The target is a peptidase C39-like domain-containing protein from Bacillaceae.

Target sequence: MATYLGAENFRSVENPTAETQAAVAPKITRTEAHSVTKNIADKEVLEDFINTEEKKMIEGVPHISQLPELQRGCEVTSLTMLLQYEGIQADKMTLAKQIHKIPFRDANYVRGNPYDGFVGDIHTFSKSGYGVYHGPVANLAENYLPGKIKDITGKSIHDVYQLIENGSPVWVITNSTFAPLPESEFTVWKTNTGNVKITYREHSVLIVGYDEEFIYVNDPLASDGYKAVPRTPFEKAWVQMGSQAIGIEK

Starting binder: NALAAFFEELNPSDGSELAYFFMYFMQELLDEEEEDEEDEDEDEDDSLSEMKKELEKLLDIYMQGGGNPQVYEAFQSILQKYMARRSRG

Predicted structure:
């Protein structure tokens, strides 16, 4: 059996189990905690490493309401909370003024594409509008933190958790149920830059932590921060809404 | 119907759910109101305009700290008028 050391240097130091295949990654191999051997050098050390829970909470993230001033302001308000956590004196009304805007319908009655800019009116439901997706939000964020913005849209939820583990809250698009929507909740808009599938349940929140059961969000429409939502449905909703996510390089 | 299903799933004690429903419902009314204007018969538009005004007043009550059960009951009333209007189409 293994002796003292590393003879049993297990790939058991794993877990980021999600990335680890049985055969491959050096990052699974046990270099870190354990050249000790015994192994288990101590068995307790190895068992602690194997049994480390995947969870993280980022403390001290501000919670900001989008209401009353920004009735469609969830994306810029979620960005405001992210920038304020990074030490920027960001203000939701200034970001609402600065976000690139496009009309809800142009002169040819063609809808705006939320990938290109904030569609319609951000302030009031008395005028038509929708929202904005990751690109214009990341561009705005770059003005405040040049070279630090990580737009990871289209990557996996595990990349989101990696940003959280590194200390970055994560701006995302989701829907207001925090769970997958039936396809009947979507429609396709034809726009000047392509077809886009949208839902009026579109929402934006800032992810501030997670554990095995929950994702924790600062939601611009909730009264308090650190709202717990069930993790697995949220992950599916996030993918359904285009896997849109922005964090900060640490 | 997606709007009626959304209402049936609300927790009336959760103010964020009431805010989500308000936004969804108002956007449905705005979309339907724009379709009516394209058809250009102003007489057909009175009930949507009334419901939009009722929702705007309800938002003001919600923003001023009105009770969540009273807001929920008002949504139910407005939704019943909306569904009755749609079923006559």
């Amino acid at each position: 059996m293994a002796t003292y050391l590393g003879a049993e240097n297990f790939r058991s130091v794993e877990n980021p189990t999600a990335e680890t295949q049985a055969a491959v990654a050096p990052k699974i191999t046990r270099t870190e905690a354990h050249s000790v051997t015994k192994n288990i050098a101590d068995k307790e050390v190895l068992e602690d490493f194997i049994n480390t829970e995947e969870k993280k909470m980022i403390e001290g993230v501000p919670h900001i309401s989008q209401l009353p001033e920004l009735q469609r302001g969830c994306e810029v308000t979620s960005l405001t909370m992210l920038l304020q956590y990074e030490g920027i004196q960001a203000d939701k009304m200034t970001l609402a003024k600065q976000i690139h805007k496009i009309p809800f319908r142009d002169a040819n009655y063609v809808r705006g594409n939320p990938y290109d800019g904030f569609v319609g009116d951000i302030h009031t439901f008395s005028k038509s509008g929708y929202g904005v997706y990751h690109g214009p939000v990341a561009n705005l964020a770059e003005n405040y933190l040049p070279g630090k913005i990580k737009d990871i849209t289209g990557k996996s939820i595990h990349d989101v958790y990696q940003l959280i583990e590194n200390g970055s809250p994560v701006w995302v698009i989701t829907n207001s149920t925090f769970a997958p929507l039936p396809e009947s909740e979507f429609t396709v808009w034809k726009t000047n830059t392509g077809n886009v599938k949208i839902t009026y349940r579109e929402h934006s929140v800032l992810i501030v932590g997670y554990d095995e059961e929950f994702i924790y969000v600062n939601d611009p429409l909730a009264s308090d921060g650190y709202k717990a939502v069930p993790r697995t449905p949220f992950e599916k909703a996030w993918v359904q809404m285009g896997s849109q996510a922005i964090g900060i390089e640490k | 119907n997606a709007l009626a299903a959304f209402f049936e799933e609300l927790n009336p004690s959760d103010g964020s759910e009431l805010a989500y429903f308000f936004m969804y419902f108002m956007q449905e009314l705005l979309d339907e109101e724009e379709e009516d204007e394209e058809d250009e018969d102003e007489d057909e538009d009175d009930s949507l305009s009334e419901m939009k005004k009722e929702l705007e007043k309800l938002l003001d009550i919600y923003m001023q700290g009105g009770g969540n059960p009273q807001v929920y009951e008002a949504f139910q009333s407005i939704l019943q008028k909306y569904m009755a209007r749609r079923s006559r189409g």

Nobody has measured binding here: every structure, contact and outcome below is what a structure prediction model computes.

## Step 1: positions 20, 26 and 52

Would Y20F/M26R/K52L make the binder better than the starting design?

Prediction: Probably not; it looks far worse, and the starting design stays the best so far. In helix 2, Y20 packs against the target's S176, F178, H203 and L221 and hydrogen-bonds to its D219 and K227, while M26 packs on its F125. K52, in helix 3, only grazes S126. With all three mutations, the model no longer finds a clear way to dock the binder. M26R may contribute, since it brings a charge to a greasy contact, but the mutations aren't separated.

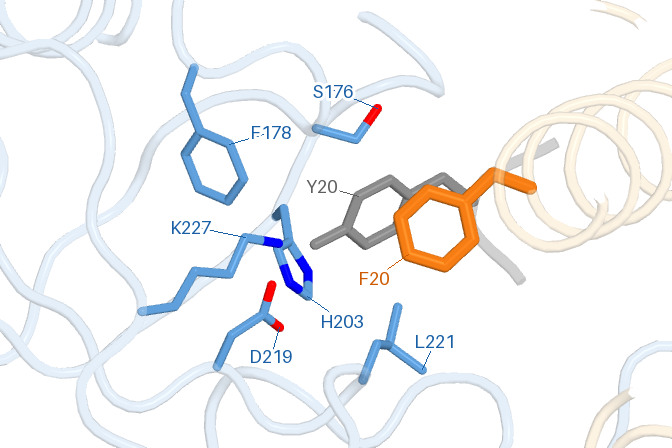
The binder's Y20F mutation laid onto the earlier design's pose, old side chain gray and new one orange, with target residues including S176, H203, D219 and K227 in blue. These views use one predicted model apiece and draw its polar contacts as dashes; the description keeps to bonds found in a majority of the models.

## Step 2: positions 2, 6, 23 and 27

Would A2Y/F6K/M23I/Q27V likely compromise the hold of the binder on the target?

Prediction: Yes, likely compromising it badly, so the starting design is kept. In helix 1, A2 lies close to the target's E185 and R201, and F6 packs on R201. In helix 2, M23 packs on F125 and L221, and Q27 hydrogen-bonds to R72 and packs on Y200. The variant has no dependable docked position, so its new contacts can't be read. One plausible factor is F6K, which would put a positive charge near the positive R201.

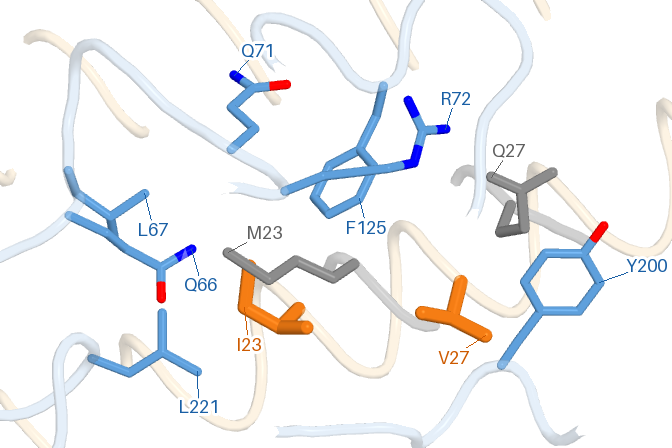
The binder's M23I and Q27V mutations, with target residues including R72, F125, Y200 and L221.

## Step 3: positions 6, 31 and 63

Pick the right word for the F6W/D31F/M63F variant's binding: stronger or weaker?

Prediction: Weaker, by a wide margin; the starting design remains the best so far. F6 packs on the target's R201. D31, in helix 2, hydrogen-bonds to Y200 and packs on it, and M63, in helix 3, packs on L67 and P68. The model loses its grip on the pose once these three change. D31F may play a part, because phenylalanine's side chain has no polar group to replace that hydrogen bond.

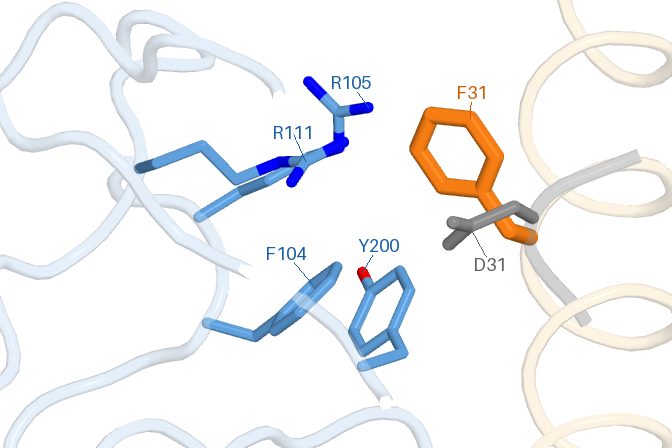
The binder's D31F mutation laid onto the earlier design's pose, with the target's F104, R105, R111 and Y200.

## Step 4: positions 6, 20, 27 and 30

Would F6Y/Y20L/Q27L/L30M hurt how this binder sticks to the target?

Prediction: Yes, it's predicted to hurt a great deal, and none of the four is carried forward. F6 packs on the target's R201, Y20 holds the patch around S176, H203 and L221, and Q27 reaches R72 and Y200. L30, in helix 2, only brushes R72, F125, S126 and K127. The variant's placement is too uncertain to interpret. Y20L is a possible cause, as leucine lacks both the aromatic ring and the hydroxyl of tyrosine.

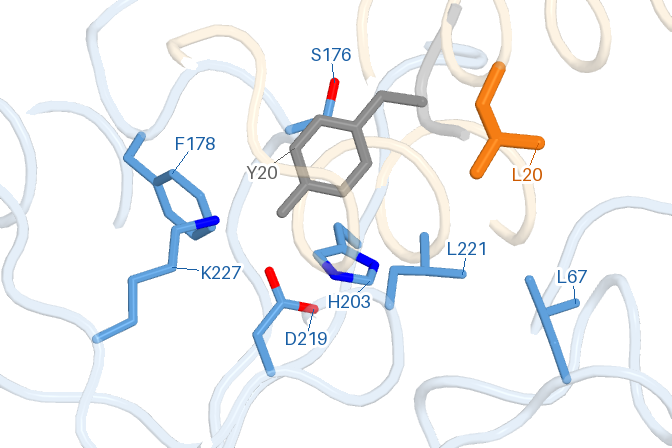
The binder's Y20L mutation laid onto the earlier design's pose, with target residues including S176, H203, D219, L221 and K227.

## Step 5: positions 19, 20, 22 and 27

Would A19S/Y20P/F22S/Q27L make the binder better?

Prediction: Probably not; it looks far worse, and the starting design still leads. All four positions are in helix 2. A19 just grazes the target's L221, Y20 packs and hydrogen-bonds as before, F22 packs on F125, and Q27 contacts R72 and Y200. The changed binder gets no trustworthy pose. Proline tends to disrupt helices, so Y20P may be part of the trouble.

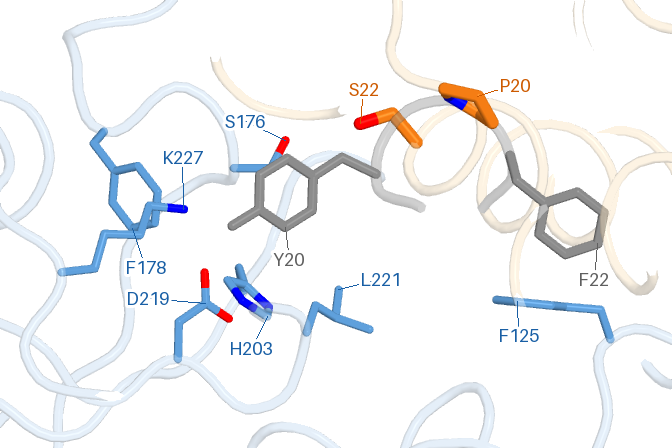
The binder's Y20P and F22S mutations laid onto the earlier design's pose, with target residues including F125, S176, H203 and L221.

## Step 6: positions 20, 23 and 63

Would Y20F/M23K/M63L likely compromise the hold of the binder on the target?

Prediction: Unlikely; the hold would probably tighten greatly, and this variant becomes the best design so far. F20 gives up the hydrogen bonds to the target's D219 and K227 and the packing on F178, but still packs on S176, H203 and L221. K23 keeps F125, loses L221, and gains a salt bridge with E202 and a hydrogen bond to that residue's backbone. L63 stays on L67 and P68. Nearby, Q27 now hydrogen-bonds to S128 and to the backbone of G129. The opposite charges of K23 and E202 may help, though the three mutations arrive together.

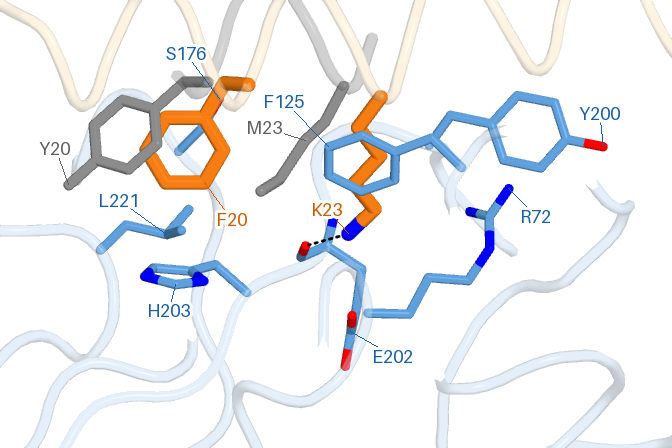
The binder's Y20F and M23K mutations, with target residues including F125, S176, E202, H203 and L221.

## Step 7: positions 20, 30, 34 and 63

Pick the right word for the F20A/L30M/E34F/L63F variant's binding: stronger or weaker?

Prediction: Weaker, and by a lot; the step 6 design stays the best so far. There, F20 packs on the target's S176, H203 and L221, L30 on S126 and K127, and L63 on L67 and P68. E34, in helix 2, forms a salt bridge with R105. After the change, no convincing docked arrangement emerges. E34F may matter, since it removes the negative charge that pairs with R105.

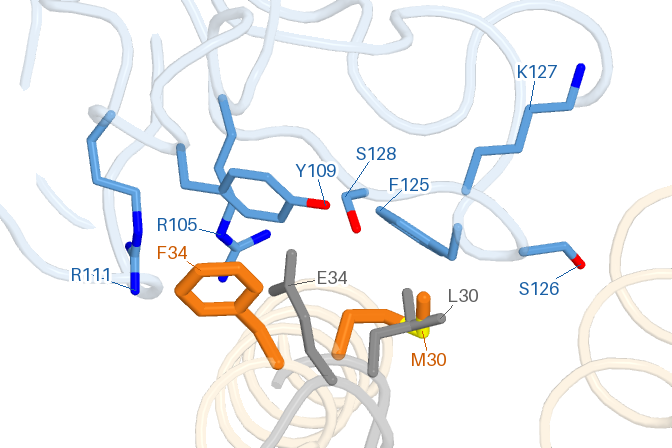
The binder's L30M and E34F mutations, with target residues including R105, F125, S126 and K127.

## Step 8: positions 19, 24, 30 and 62

Would A19F/Y24L/L30I/Y62F hurt how this binder sticks to the target?

Prediction: No, it should help, actually, and the variant becomes the best design so far. In helix 2, A19 touches only the target's L221, whereas F19 packs on L67, Q71, F125 and L221. L24 keeps Y200 but loses tyrosine's contacts with E185 and R201. I30 keeps K127 and loses S126, and F62, in helix 3, has no lasting contact. The binder also shifts: D31 gains a salt bridge with R105, while K23 loses E202. The larger nonpolar side chain of F19 may explain some of the gain, but no mutation is tested alone.

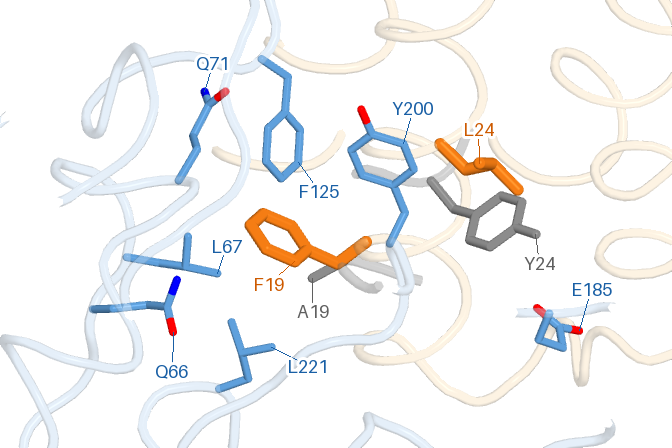
The binder's A19F and Y24L mutations, with target residues including L67, Q71, F125, Y200 and L221.

## Step 9: positions 19, 26, 27 and 38

Would F19L/M26F/Q27F/E38D make the binder better?

Prediction: Probably not; it looks far worse, so the step 8 design is kept. L19 holds on to the target's F125 and L221 but loses L67 and Q71. F26 packs on F125 and adds S126. F27 keeps Y200 but drops F104, S128 and the backbone of G129, perhaps because its side chain cannot hydrogen-bond. E38, near Y109 in helix 2, gives way to a D38 that touches nothing steadily. The pose moves too, and F20 trades S176 and H203 for Y200.

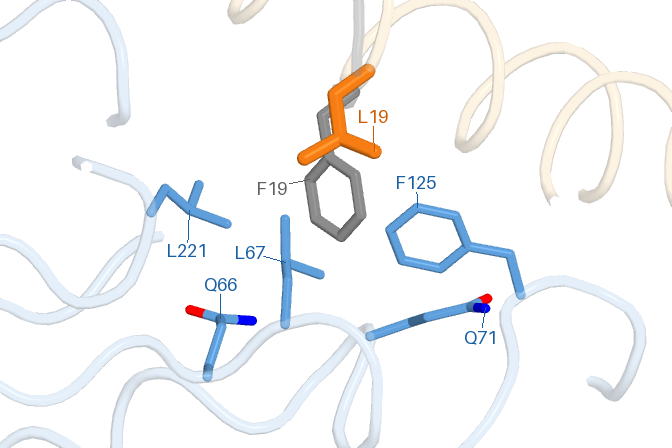
The binder's F19L mutation, with the target's Q66, L67, Q71, F125 and L221.

## Step 10: positions 23, 27 and 31

Would K23N/Q27T/D31N likely compromise the hold of the binder on the target?

Prediction: Unlikely; the hold probably stays about the same, and the step 8 design remains the best so far. N23 keeps the target's F125 and adds Y200 and a hydrogen bond to R72. T27 keeps F104 and Y200 but loses S128 and the backbone of G129. N31 has no charge, so the salt bridge D31 made with R105 is gone. The gains at 23 may offset the losses at 27 and 31.

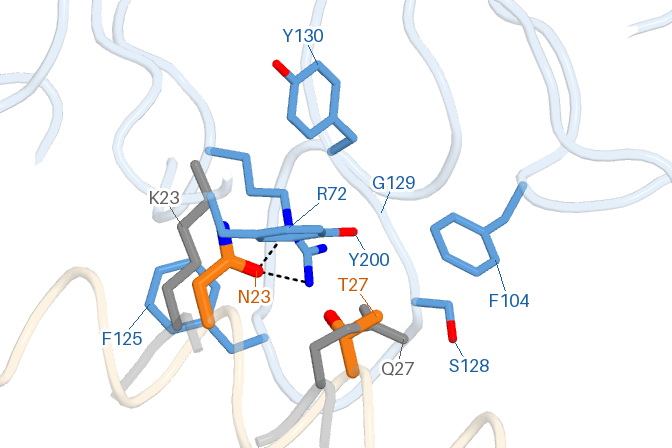
The binder's Q27T and K23N mutations, with target residues including R72, F104, F125, S128 and Y200.

## Step 11: positions 19, 20, 34 and 63

Pick the right word for the F19L/F20L/E34S/L63R variant's binding: stronger or weaker?

Prediction: Weaker, and severely so; nothing is carried forward. In the best design so far, F19 packs on the target's L67, Q71, F125 and L221, F20 on S176, R201, H203 and L221, and L63 on L67, while E34 pairs with R105. The model cannot place the variant reliably. L63R may be one cause, as it sets a charge against the nonpolar L67.

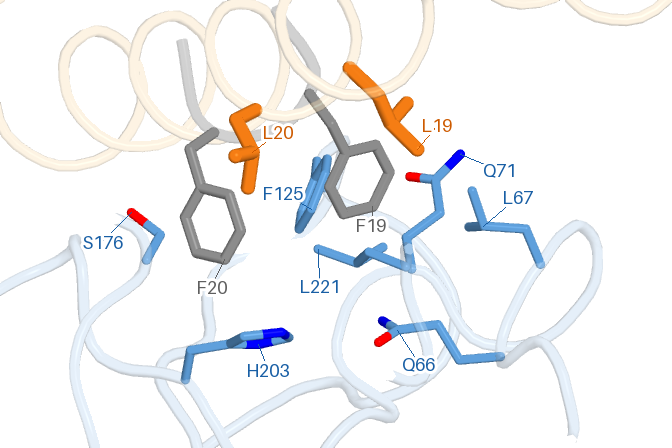
The binder's F19L and F20L mutations, with target residues including L67, F125, S176, H203 and L221.

## Step 12: positions 6, 19, 27 and 34

Would F6Y/F19M/Q27L/E34Q hurt how this binder sticks to the target?

Prediction: Yes, it's predicted to hurt, and the step 8 design stays in front. Y6 swaps the target's R201 for packing and a hydrogen bond with E185. M19 keeps L67 and F125 but loses Q71 and L221. L27 still packs on S128 and Y200, without the hydrogen bonds. Q34 is neutral, which probably explains why the salt bridge with R105 disappears. The binder also shifts, and F20 leaves S176, H203 and L221.

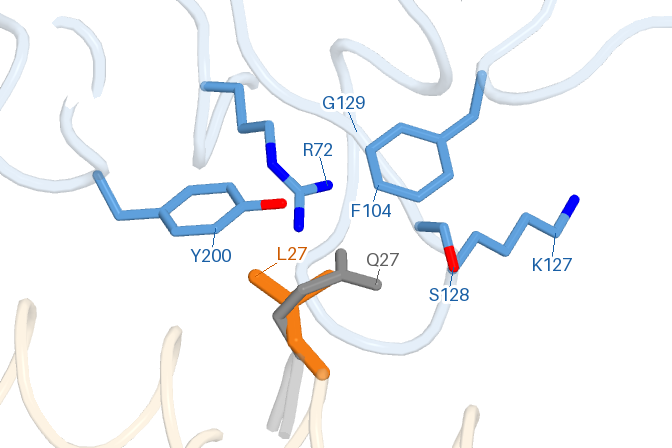
The binder's Q27L mutation, with target residues including R72, F104, S128, G129 and Y200.

## Step 13: positions 19, 20, 34 and 59

Would F19A/F20W/E34Y/L59H make the binder better?

Prediction: Probably not; it looks far worse, and the best design so far is unchanged. W20 keeps all of F20's target contacts: S176, R201, H203 and L221. H59, in helix 3, even gains packing and a hydrogen bond with Q71. Y34 packs on R105 but makes no salt bridge. A19 merely skims L67, F125 and L221, probably because alanine is too small to fill phenylalanine's place.

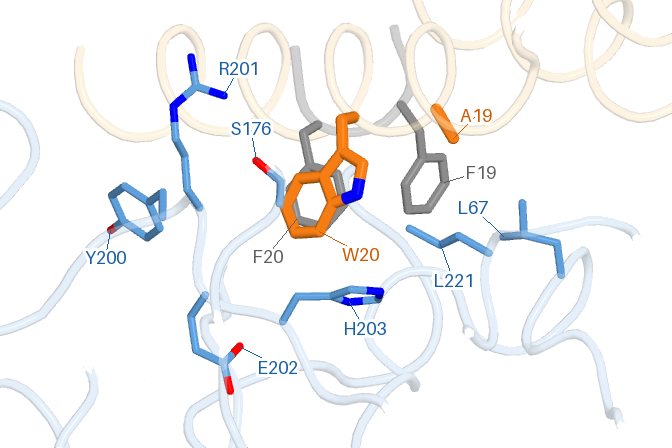
The binder's F20W and F19A mutations, with target residues including L67, S176, R201, H203 and L221.

## Step 14: positions 23, 30, 31 and 34

Would K23R/I30Y/D31W/E34K likely compromise the hold of the binder on the target?

Prediction: Yes, likely compromising it, so the step 8 design is kept. R23 gains much: a salt bridge with the target's E202, hydrogen bonds to the backbones of Y130 and E202, and packing on Y200. It also sits near R72, a like charge. Y30 moves from K127 to S126, and W31 and K34 make no steady contact, so both salt bridges with R105 are lost. E34K may weigh most plainly here, as lysine and R105 are both positive.

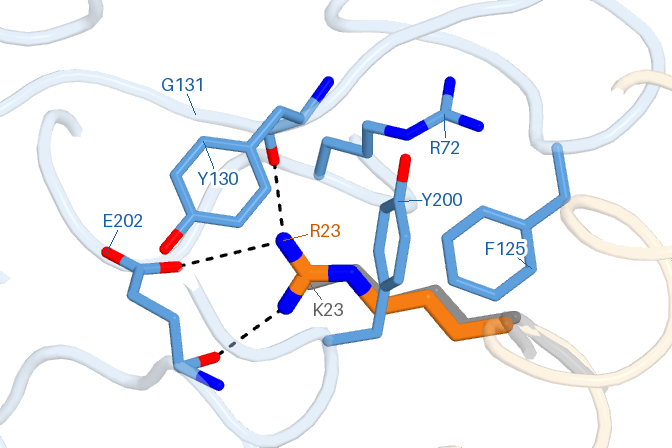
The binder's K23R mutation, with target residues including R72, F125, Y130, Y200 and E202.

## Step 15: positions 6, 24 and 31

Pick the right word for the F6D/L24D/D31Y variant's binding: stronger or weaker?

Prediction: Weaker, by a large margin; the step 8 design holds its place. F6 packs on the target's R201, L24 packs on Y200, and D31 pairs with R105. No believable docking survives the three mutations. L24D may be involved, because it replaces a nonpolar side chain that packs on Y200 with a smaller, charged one.

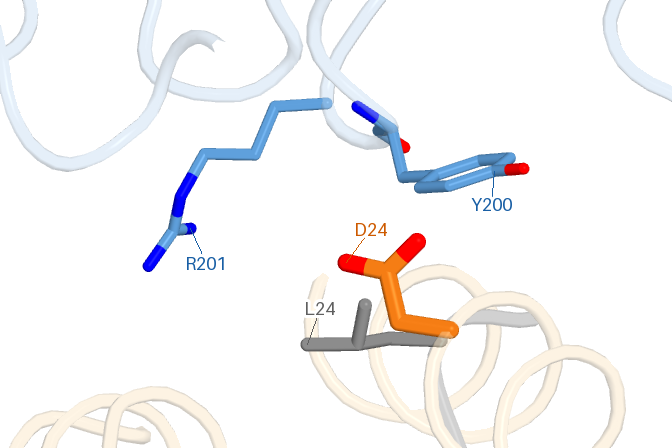
The binder's L24D mutation laid onto the earlier design's pose, with the target's Y200 and R201.

## Step 16: positions 2, 16, 26 and 59

Would A2K/S16T/M26F/L59I hurt how this binder sticks to the target?

Prediction: No, it should help, actually, and this variant becomes the best design so far. F26 packs on the target's F125, as M26 does, and adds S126. I59 packs on F125, which L59 only grazes. K2 touches nothing steadily, and T16, in helix 2, brushes L221 just as S16 does. Elsewhere, K23 gains Y200 and Q27 loses the backbone of G129. An aromatic ring at 26 may suit F125, though I59 arrives in the same step.

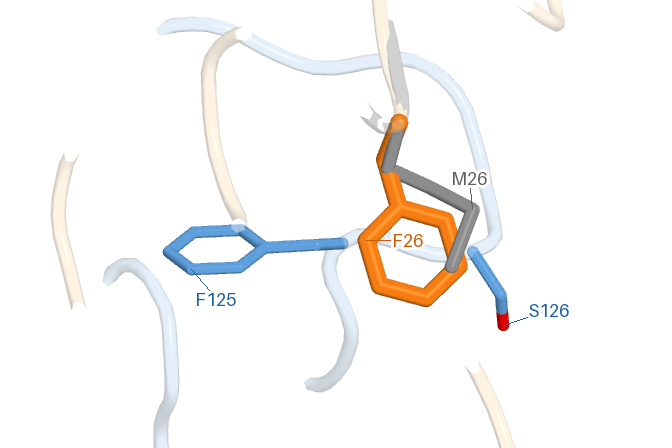
The binder's M26F mutation, with the target's F125 and S126.

## Step 17: positions 16, 19 and 20

Would T16L/F19I/F20H make the binder better?

Prediction: Probably not; it looks worse, and the step 16 design is kept. L16 gains packing on the target's L221 and A222. I19 keeps L67, F125 and L221 but loses Q71. H20 keeps S176 and H203 but loses R201 and L221, perhaps because histidine is more polar than phenylalanine and suits L221 less well. The pose also shifts, and K23 exchanges Y200 for the backbone of E202.

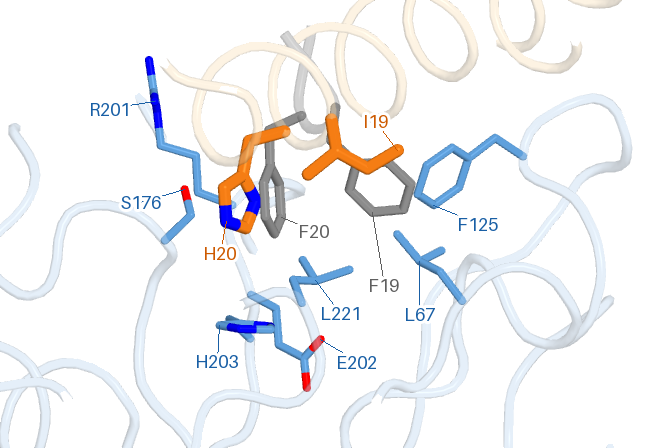
The binder's F20H and F19I mutations, with target residues including L67, S176, R201, H203 and L221.

## The overall best

The step 16 design finishes first, and is predicted to bind far better than the starting one.

Final binder: NKLAAFFEELNPSDGTELFFFFKLFFQELIDEEEEDEEDEDEDEDDSLSEMKKELEKLIDIFLQGGGNPQVYEAFQSILQKYMARRSRG

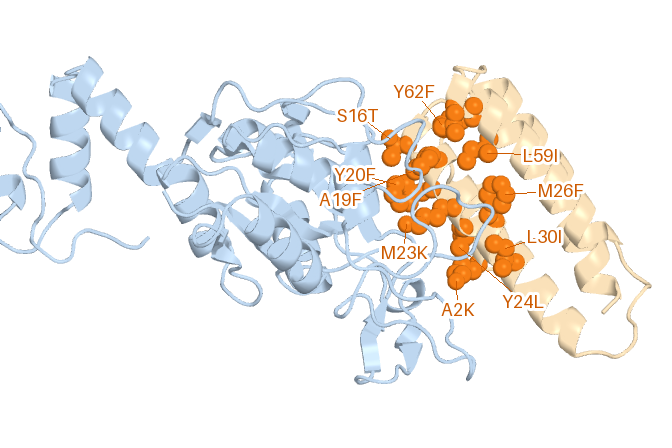
The whole final complex, target pale blue and binder pale orange, with the side chains that differ from the start shown as orange spheres.

## What this target wants from a binder

The predictions favor a nonpolar, largely aromatic helix 2 against the target's F125, L221 and L67. Phenylalanine does well at 19, and every replacement tried there falls in a losing set. Position 20 favors phenylalanine; alanine, leucine, proline, histidine and tryptophan all appear only in losing sets. F22 and F26 complete the contact with F125, helped by I59 from helix 3. At 63, leucine suits L67, while phenylalanine and arginine appear only in losing sets.

Around this core, charge matters. E34 faces R105, and all five substitutes for it lose. Position 31 is less strict, since D31N is part of a near tie. K23 is also replaceable by asparagine in that same step. Position 27 seems to prefer a polar side chain: valine, leucine and phenylalanine occur only in losing sets. F6 on R201 is best left alone.

What to avoid, then, is proline within helix 2, small side chains at 19 and 20, and loss of the negative charge at 34. Because mutations were always tested in groups, these remain predicted tendencies, not proven rules for single positions.